A tyrosine, flanked by two leucines on a short β-strand, is the landmark of this site on the DUF4279 domain-containing protein from Jeotgalibacillus. A second strand, rich in acidic residues, and a helix lie nearby. The binder is a 63-residue miniprotein.

Target sequence: MVYFKLEAEDFSLEEITARLGISPTLTYKKGDLIHHMEGSSPSFQRSTRWHYGTEEESFDVKVQLDKVLSMLHGKEEVIKTVKTELNAACKIVIVIYMEEGITPGLYLDLPQINFIHSIQAEVDVDLYAHPYADME

Starting binder: RRRRLRLRLRIEEGVDEDGNDVYYLKFFYMENGKEVLLSEQSTDIKKDKGKKVSIPFPEPEEI

All structures and effects on binding here come from computer modelling, and none has been measured.

That tyrosine is the target's Y107. The binder's fourth strand pairs with the backbone on either side of it, at L106 and L108, while its first strand pairs with target V123, V125, L127 and A129. Binder I11 and Y23 rest against the helix. Each candidate mutates the best design so far and is compared with it.

## Candidate 1: R2→K

Binder R2, in the opening loop, packs against target Y128 and P131. Lysine is predicted to leave binding essentially unchanged. It keeps the positive charge and the Y128 contact but loses P131, which suggests that touching this proline matters little. The starting design stays.

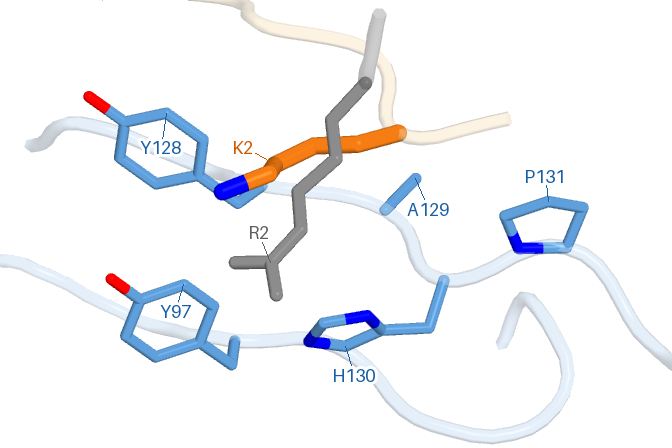
R2→K near target Y128 and P131, with the old side chain gray, the new one orange and target residues blue. Each close-up shows one of several predicted models, with close polar atoms joined by dashes; the text counts only contacts that most of the models share.

## Candidate 2: R3→I + V53→Q

On the binder's first strand, R3 makes a backbone hydrogen bond to target A129. On the fourth, V53 bonds to the backbone of target L108 and packs on I113. The pair is predicted to impair binding and is dropped. Those contacts all survive, and I3 adds target P131. Polar glutamine may suit the greasy I113 less well than valine, but either mutation could be responsible.

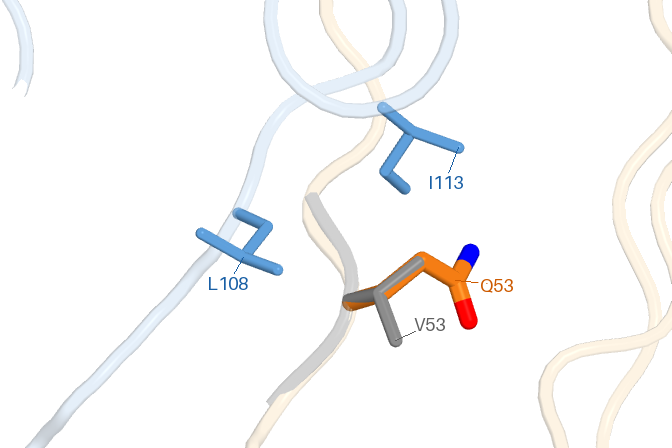
V53→Q beside target L108 and I113.

## Candidate 3: L9→I + I45→L

Binder L9 pairs with the backbone of target V123 and packs on it, while loop residue I45 grazes target L110 and N114. No appreciable change in binding is predicted, and neither mutation is kept. I9 reproduces the leucine's contacts and L45 still brushes L110, as might be expected when hydrophobic side chains change shape but not size.

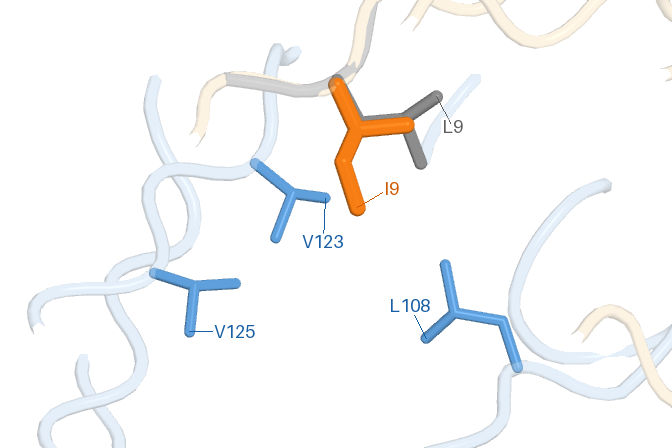
L9→I with target L108, V123 and V125.

## Candidate 4: L9→R + V53→L

Binder L9 and V53 sit on the two pairing strands, against target V123 and I113 respectively. Together these mutations are predicted to impair binding severely, and both are discarded. The modelling finds no reliable placement for the binder, so new contacts cannot be read. Forcing a charged arginine against hydrophobic V123 is a plausible cause, though L53 may contribute.

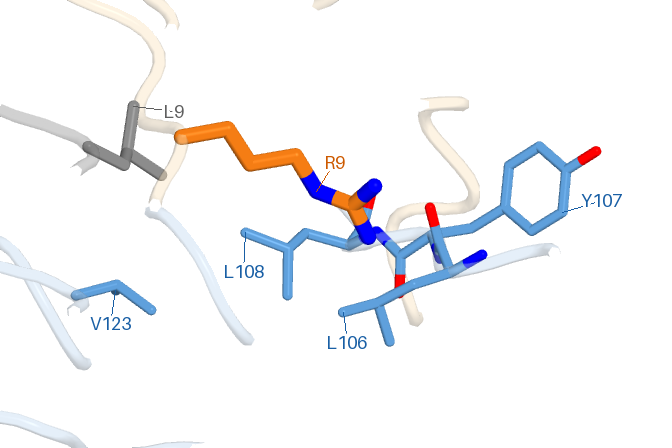
L9→R, laid onto the earlier design's pose, with target L106, Y107, L108 and V123.

## Candidate 5: L7→M + I11→L

Binder L7 hydrogen-bonds to the backbone of target V125, and I11, further along the strand, packs on I113, I116 and H117 of the target helix. This candidate is predicted to impair binding and goes no further. Both new residues keep the same partners, so the contacts do not explain the loss.

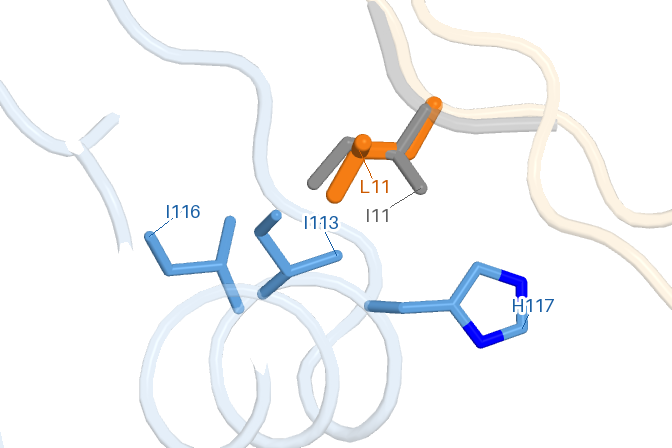
I11→L against target I113, I116 and H117.

## Candidate 6: L5→F + I55→R

Binder L5 pairs with and packs on target L127. I55, on the fourth strand, pairs with target L106 and packs on L106 and L108. The mutations are predicted to impair binding and are set aside.

F5 retains the L127 contacts, but R55 finds no stable partner. Binder V53 also lets go of target L108 and I113, and binder S54 of Y107. An arginine facing leucines probably loosens this whole strand, although it is not tested apart from F5.

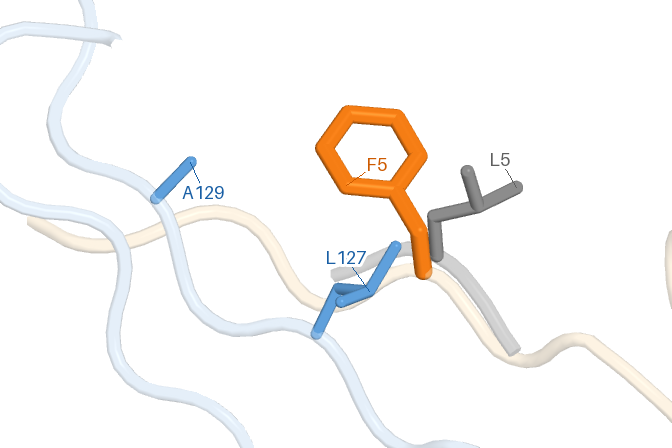
L5→F next to target L127 and A129.

## Candidate 7: K52→V

Binder K52 lies in the loop before the fourth strand and packs on target Y107. Valine is predicted to improve binding, making this the best design so far.

V52 still packs on Y107. Elsewhere, binder F57 gains target I96 and G105, while binder R6 loses its salt bridge to D126 and binder I55 its packing on L108. The benefit may come from removing a long, charged side chain from this spot.

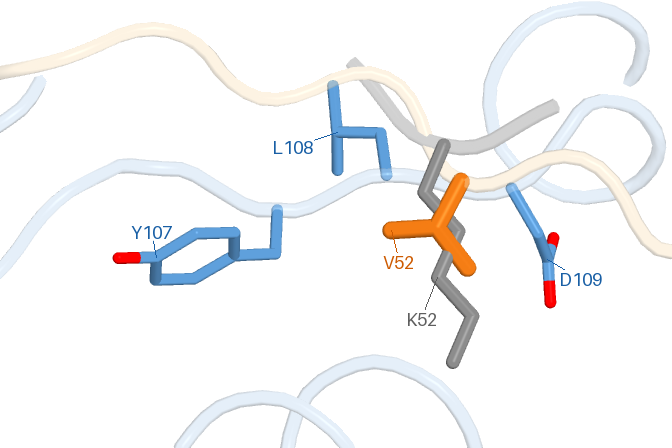
K52→V with target Y107, L108 and D109.

## Candidate 8: L5→I + S54→H

Binder L5 lies against target L127, and S54, on the fourth strand, against target Y107. The prediction is that the pair improves binding, so both mutations join V52 in the best design so far.

I5 keeps the leucine's contacts. H54 packs on target G105 as well as Y107 and hydrogen-bonds to the backbone of P104, while binder F57 shifts from P104 to T103. Histidine's longer reach and polar ring offer a likely explanation, but isoleucine's preference for strands could also help, and the two effects are not separated.

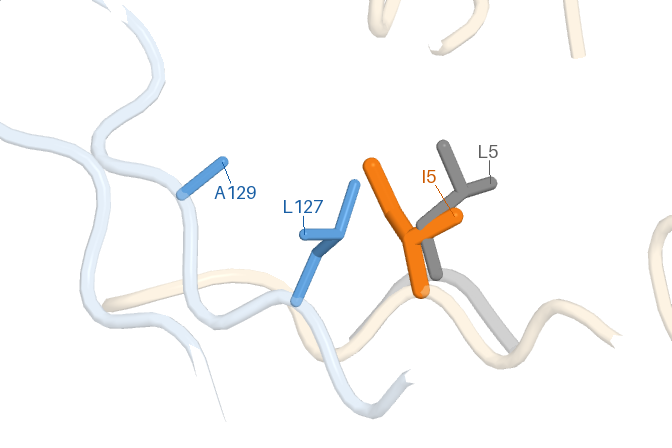
L5→I beside target L127 and A129.

## Candidate 9: I55→S + F57→I

Binder I55 makes a backbone bond to target L106. F57, in the following loop, nestles among target I96, T103, G105, L106, V125 and L127. These mutations are predicted to impair binding greatly and are not adopted.

S55 keeps the backbone bond and packs on L106, but I57 loses I96, L106 and V125. Binder H54 loses its bond to P104, though binder R6 regains D126. An underfilled pocket is a likely cause, with serine's share unknown.

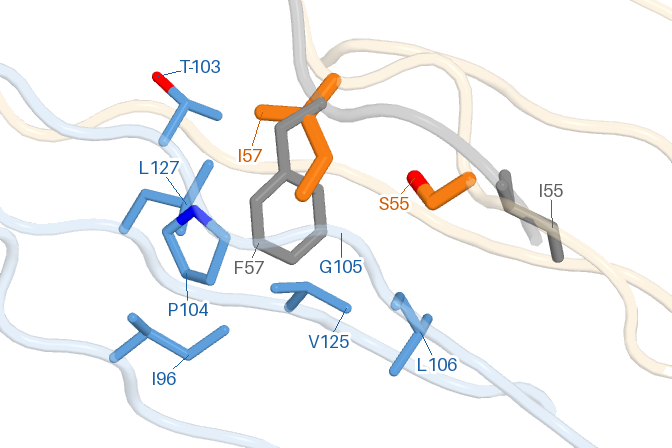
F57→I and I55→S among target I96, T103, P104, G105, L106, V125 and L127.

## Candidate 10: V52→Q

Binder V52 rests on target Y107. With glutamine, predicted binding is about the same, and valine stays. Q52 only skims target K62, Y107, L108 and D109, while binder E59 gains a hydrogen bond to T103. Since a polar residue does as well, valine's earlier gain may reflect the loss of lysine, whose charge would sit near the target's K62, more than any hydrophobic packing.

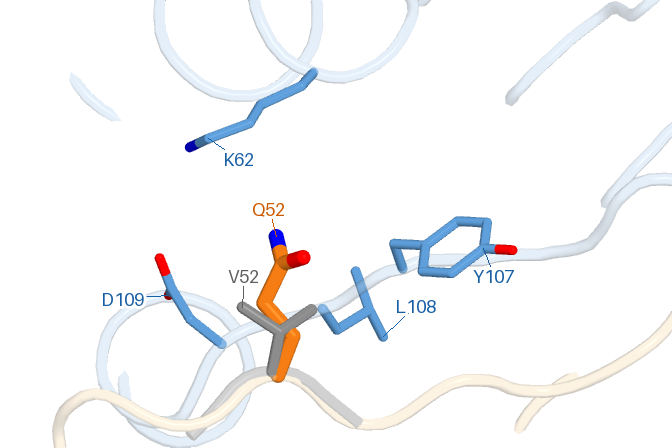
V52→Q near target K62, Y107, L108 and D109.

## Candidate 11: F57→Y

Binder F57 fills the pocket lined by target I96, L106, V125 and L127. Adding a hydroxyl to its ring is predicted to impair binding sharply, so phenylalanine remains. Y57 holds on to L127 alone. Binder H54 loses its bond to target P104, and binder R2 its packing on target Y97. The pocket seems to offer neither room nor a polar partner for the hydroxyl.

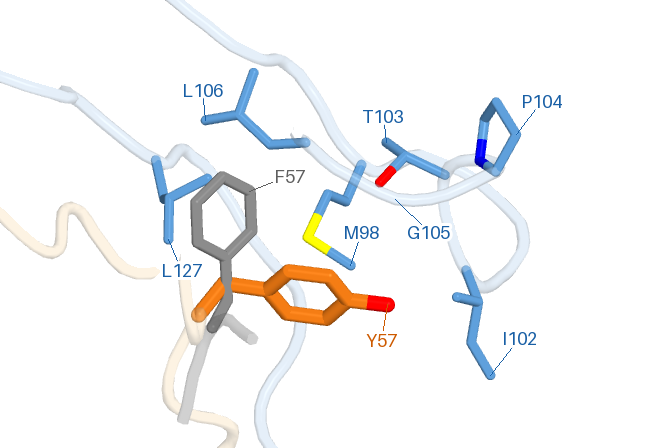
F57→Y with target residues including T103, P104, G105, L106 and L127.

## Candidate 12: D48→E + V52→I

Both residues are in a binder loop, D48 grazing target L110 and V52 packing on Y107. The pair is predicted to be neutral for binding and is not carried forward. E48 and I52 keep those partners, consistent with position 52 accepting various uncharged side chains. Binder H54's bond to target P104 disappears without evident cost, so that bond may not be essential.

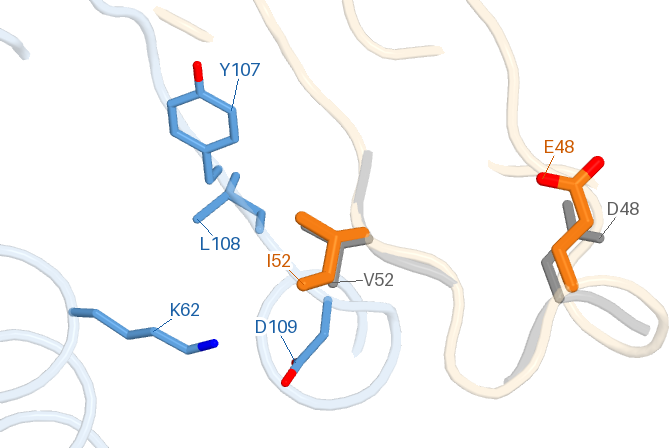
V52→I and D48→E, with target K62, Y107, L108 and D109.

## Candidate 13: R2→L

In the best design so far, binder R2 packs on target Y97, Y128, A129 and H130. Leucine makes little difference to predicted binding, and arginine stays. L2 touches only Y128 and H130. As lysine was also tolerated, this position appears to need neither a charge nor all those contacts.

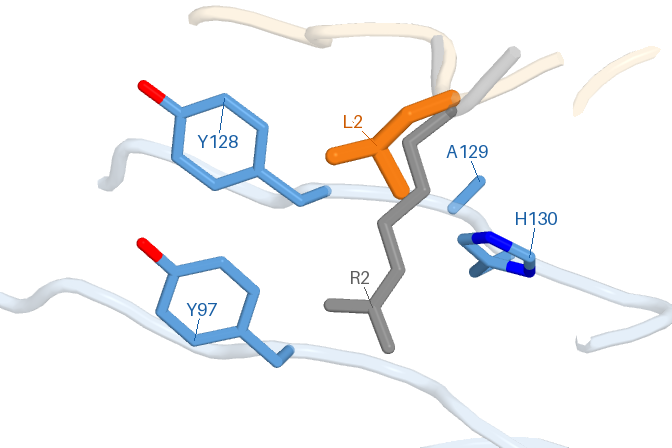
R2→L beside target Y97, Y128, A129 and H130.

## Candidate 14: R4→M + F57→L

On the binder's first strand, R4 forms a salt bridge with target D126 and both packs on and hydrogen-bonds to Y128. F57 occupies the hydrophobic pocket. The combination is predicted to impair binding and is left behind.

M4 packs on D126 and Y128 without the polar bonds, and L57 touches only target P104 and G105. New contacts, including binder R6 with D126 and binder P60 with target M98, do not compensate. Both the lost salt bridge and the vacated pocket could contribute.

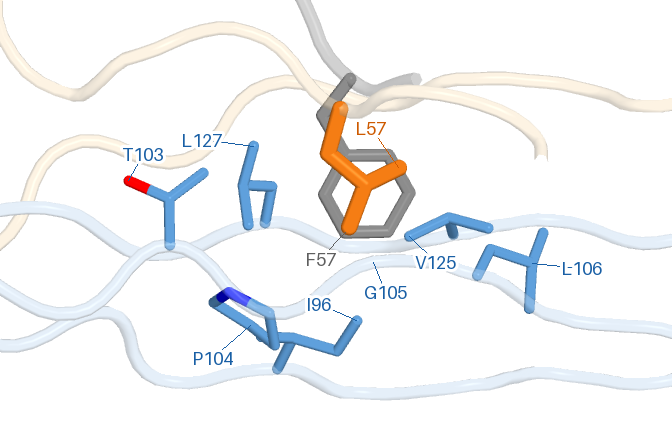
F57→L with target I96, T103, P104, G105, L106, V125 and L127.

## Candidate 15: F57→V

Binder F57 spans the pocket from target T103 to V125 and L127. Valine is predicted to impair binding by a wide margin and is not kept. V57 reaches only L127, and binder H54 again loses its bond to target P104. This single mutation suggests that hydrophobicity alone is insufficient, and that the pocket needs the size and flat shape of the phenyl ring.

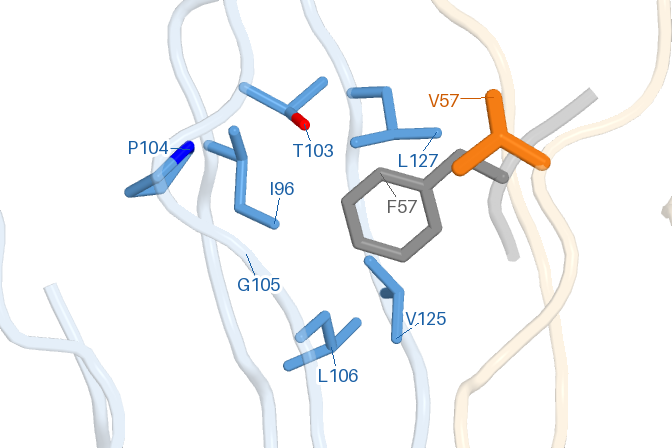
F57→V amid target I96, T103, P104, G105, L106, V125 and L127.

## Candidate 16: R1→L

The binder's first residue makes only glancing contact with target P131. Predicted binding holds steady with leucine, and the mutation is not retained. L1 is just as peripheral, which probably explains why removing the charge has so little effect.

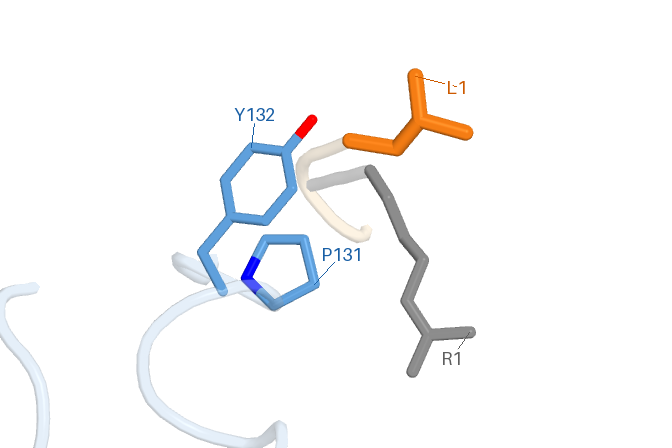
R1→L near target P131 and Y132.

## Candidate 17: D48→E

Binder D48 sits in a loop at the rim of the interface, brushing target L110. Glutamate is predicted to leave binding much as it is, so aspartate stays. The longer side chain carries the same charge and still only brushes L110.

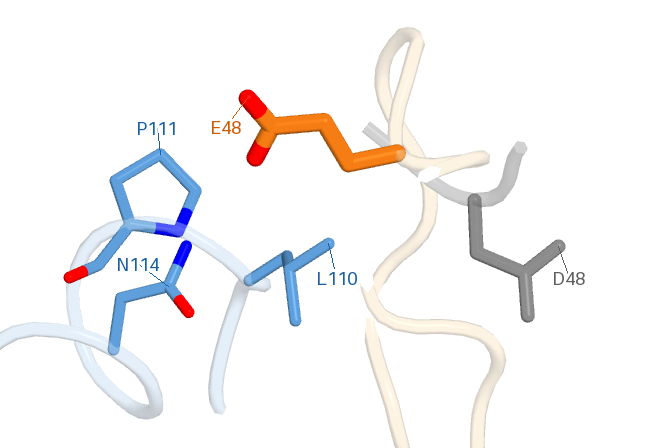
D48→E near target L110, P111 and N114.

## What the target wants

The best design overall is candidate 8, carrying L5→I + K52→V + S54→H. It is predicted to bind far better than the starting design, with a confidently modelled interface.

Final binder: RRRRIRLRLRIEEGVDEDGNDVYYLKFFYMENGKEVLLSEQSTDIKKDKGKVVHIPFPEPEEI

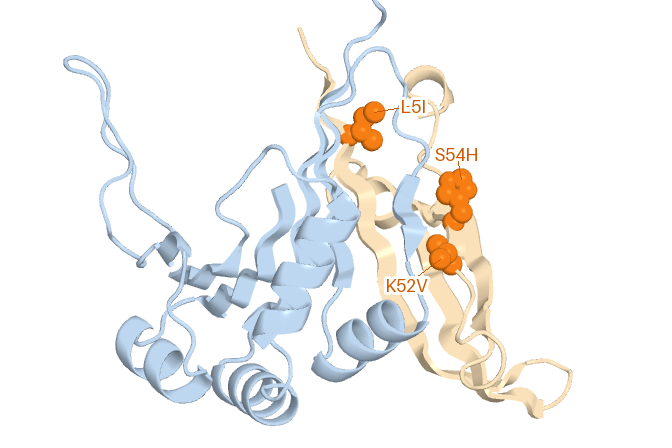
The whole final complex, target pale blue and binder pale orange, with side chains that differ from the start as orange spheres.

The predictions favor a binder that pairs with both target strands, V123 to A129 and L106 to L108, and places phenylalanine at position 57 among target I96, L106, V125 and L127. Tyrosine and valine each fail there alone, and isoleucine and leucine fare poorly alongside other mutations.

Along the paired strands, the favored binder residues are hydrophobic: I5, L7, leucine or isoleucine at 9, V53 and I55. Candidates with arginine at 9 or 55, glutamine at 53 or serine at 55 all have weaker predicted binding, although each carries a second mutation. Beside target Y107, the predictions prefer an uncharged residue to lysine at 52, and histidine at 54 together with I5.

The best design also sets binder R4, R8 and R10 against the target's acidic D126, D124 and E122, and I11, Y23 and L25 against its helix, though none of these is tested alone. Binder positions 1, 2, 45 and 48 tolerate the mutations tried. What the predictions argue against is charge on the hydrophobic face of the paired strands, and a smaller or more polar side chain in the phenylalanine pocket.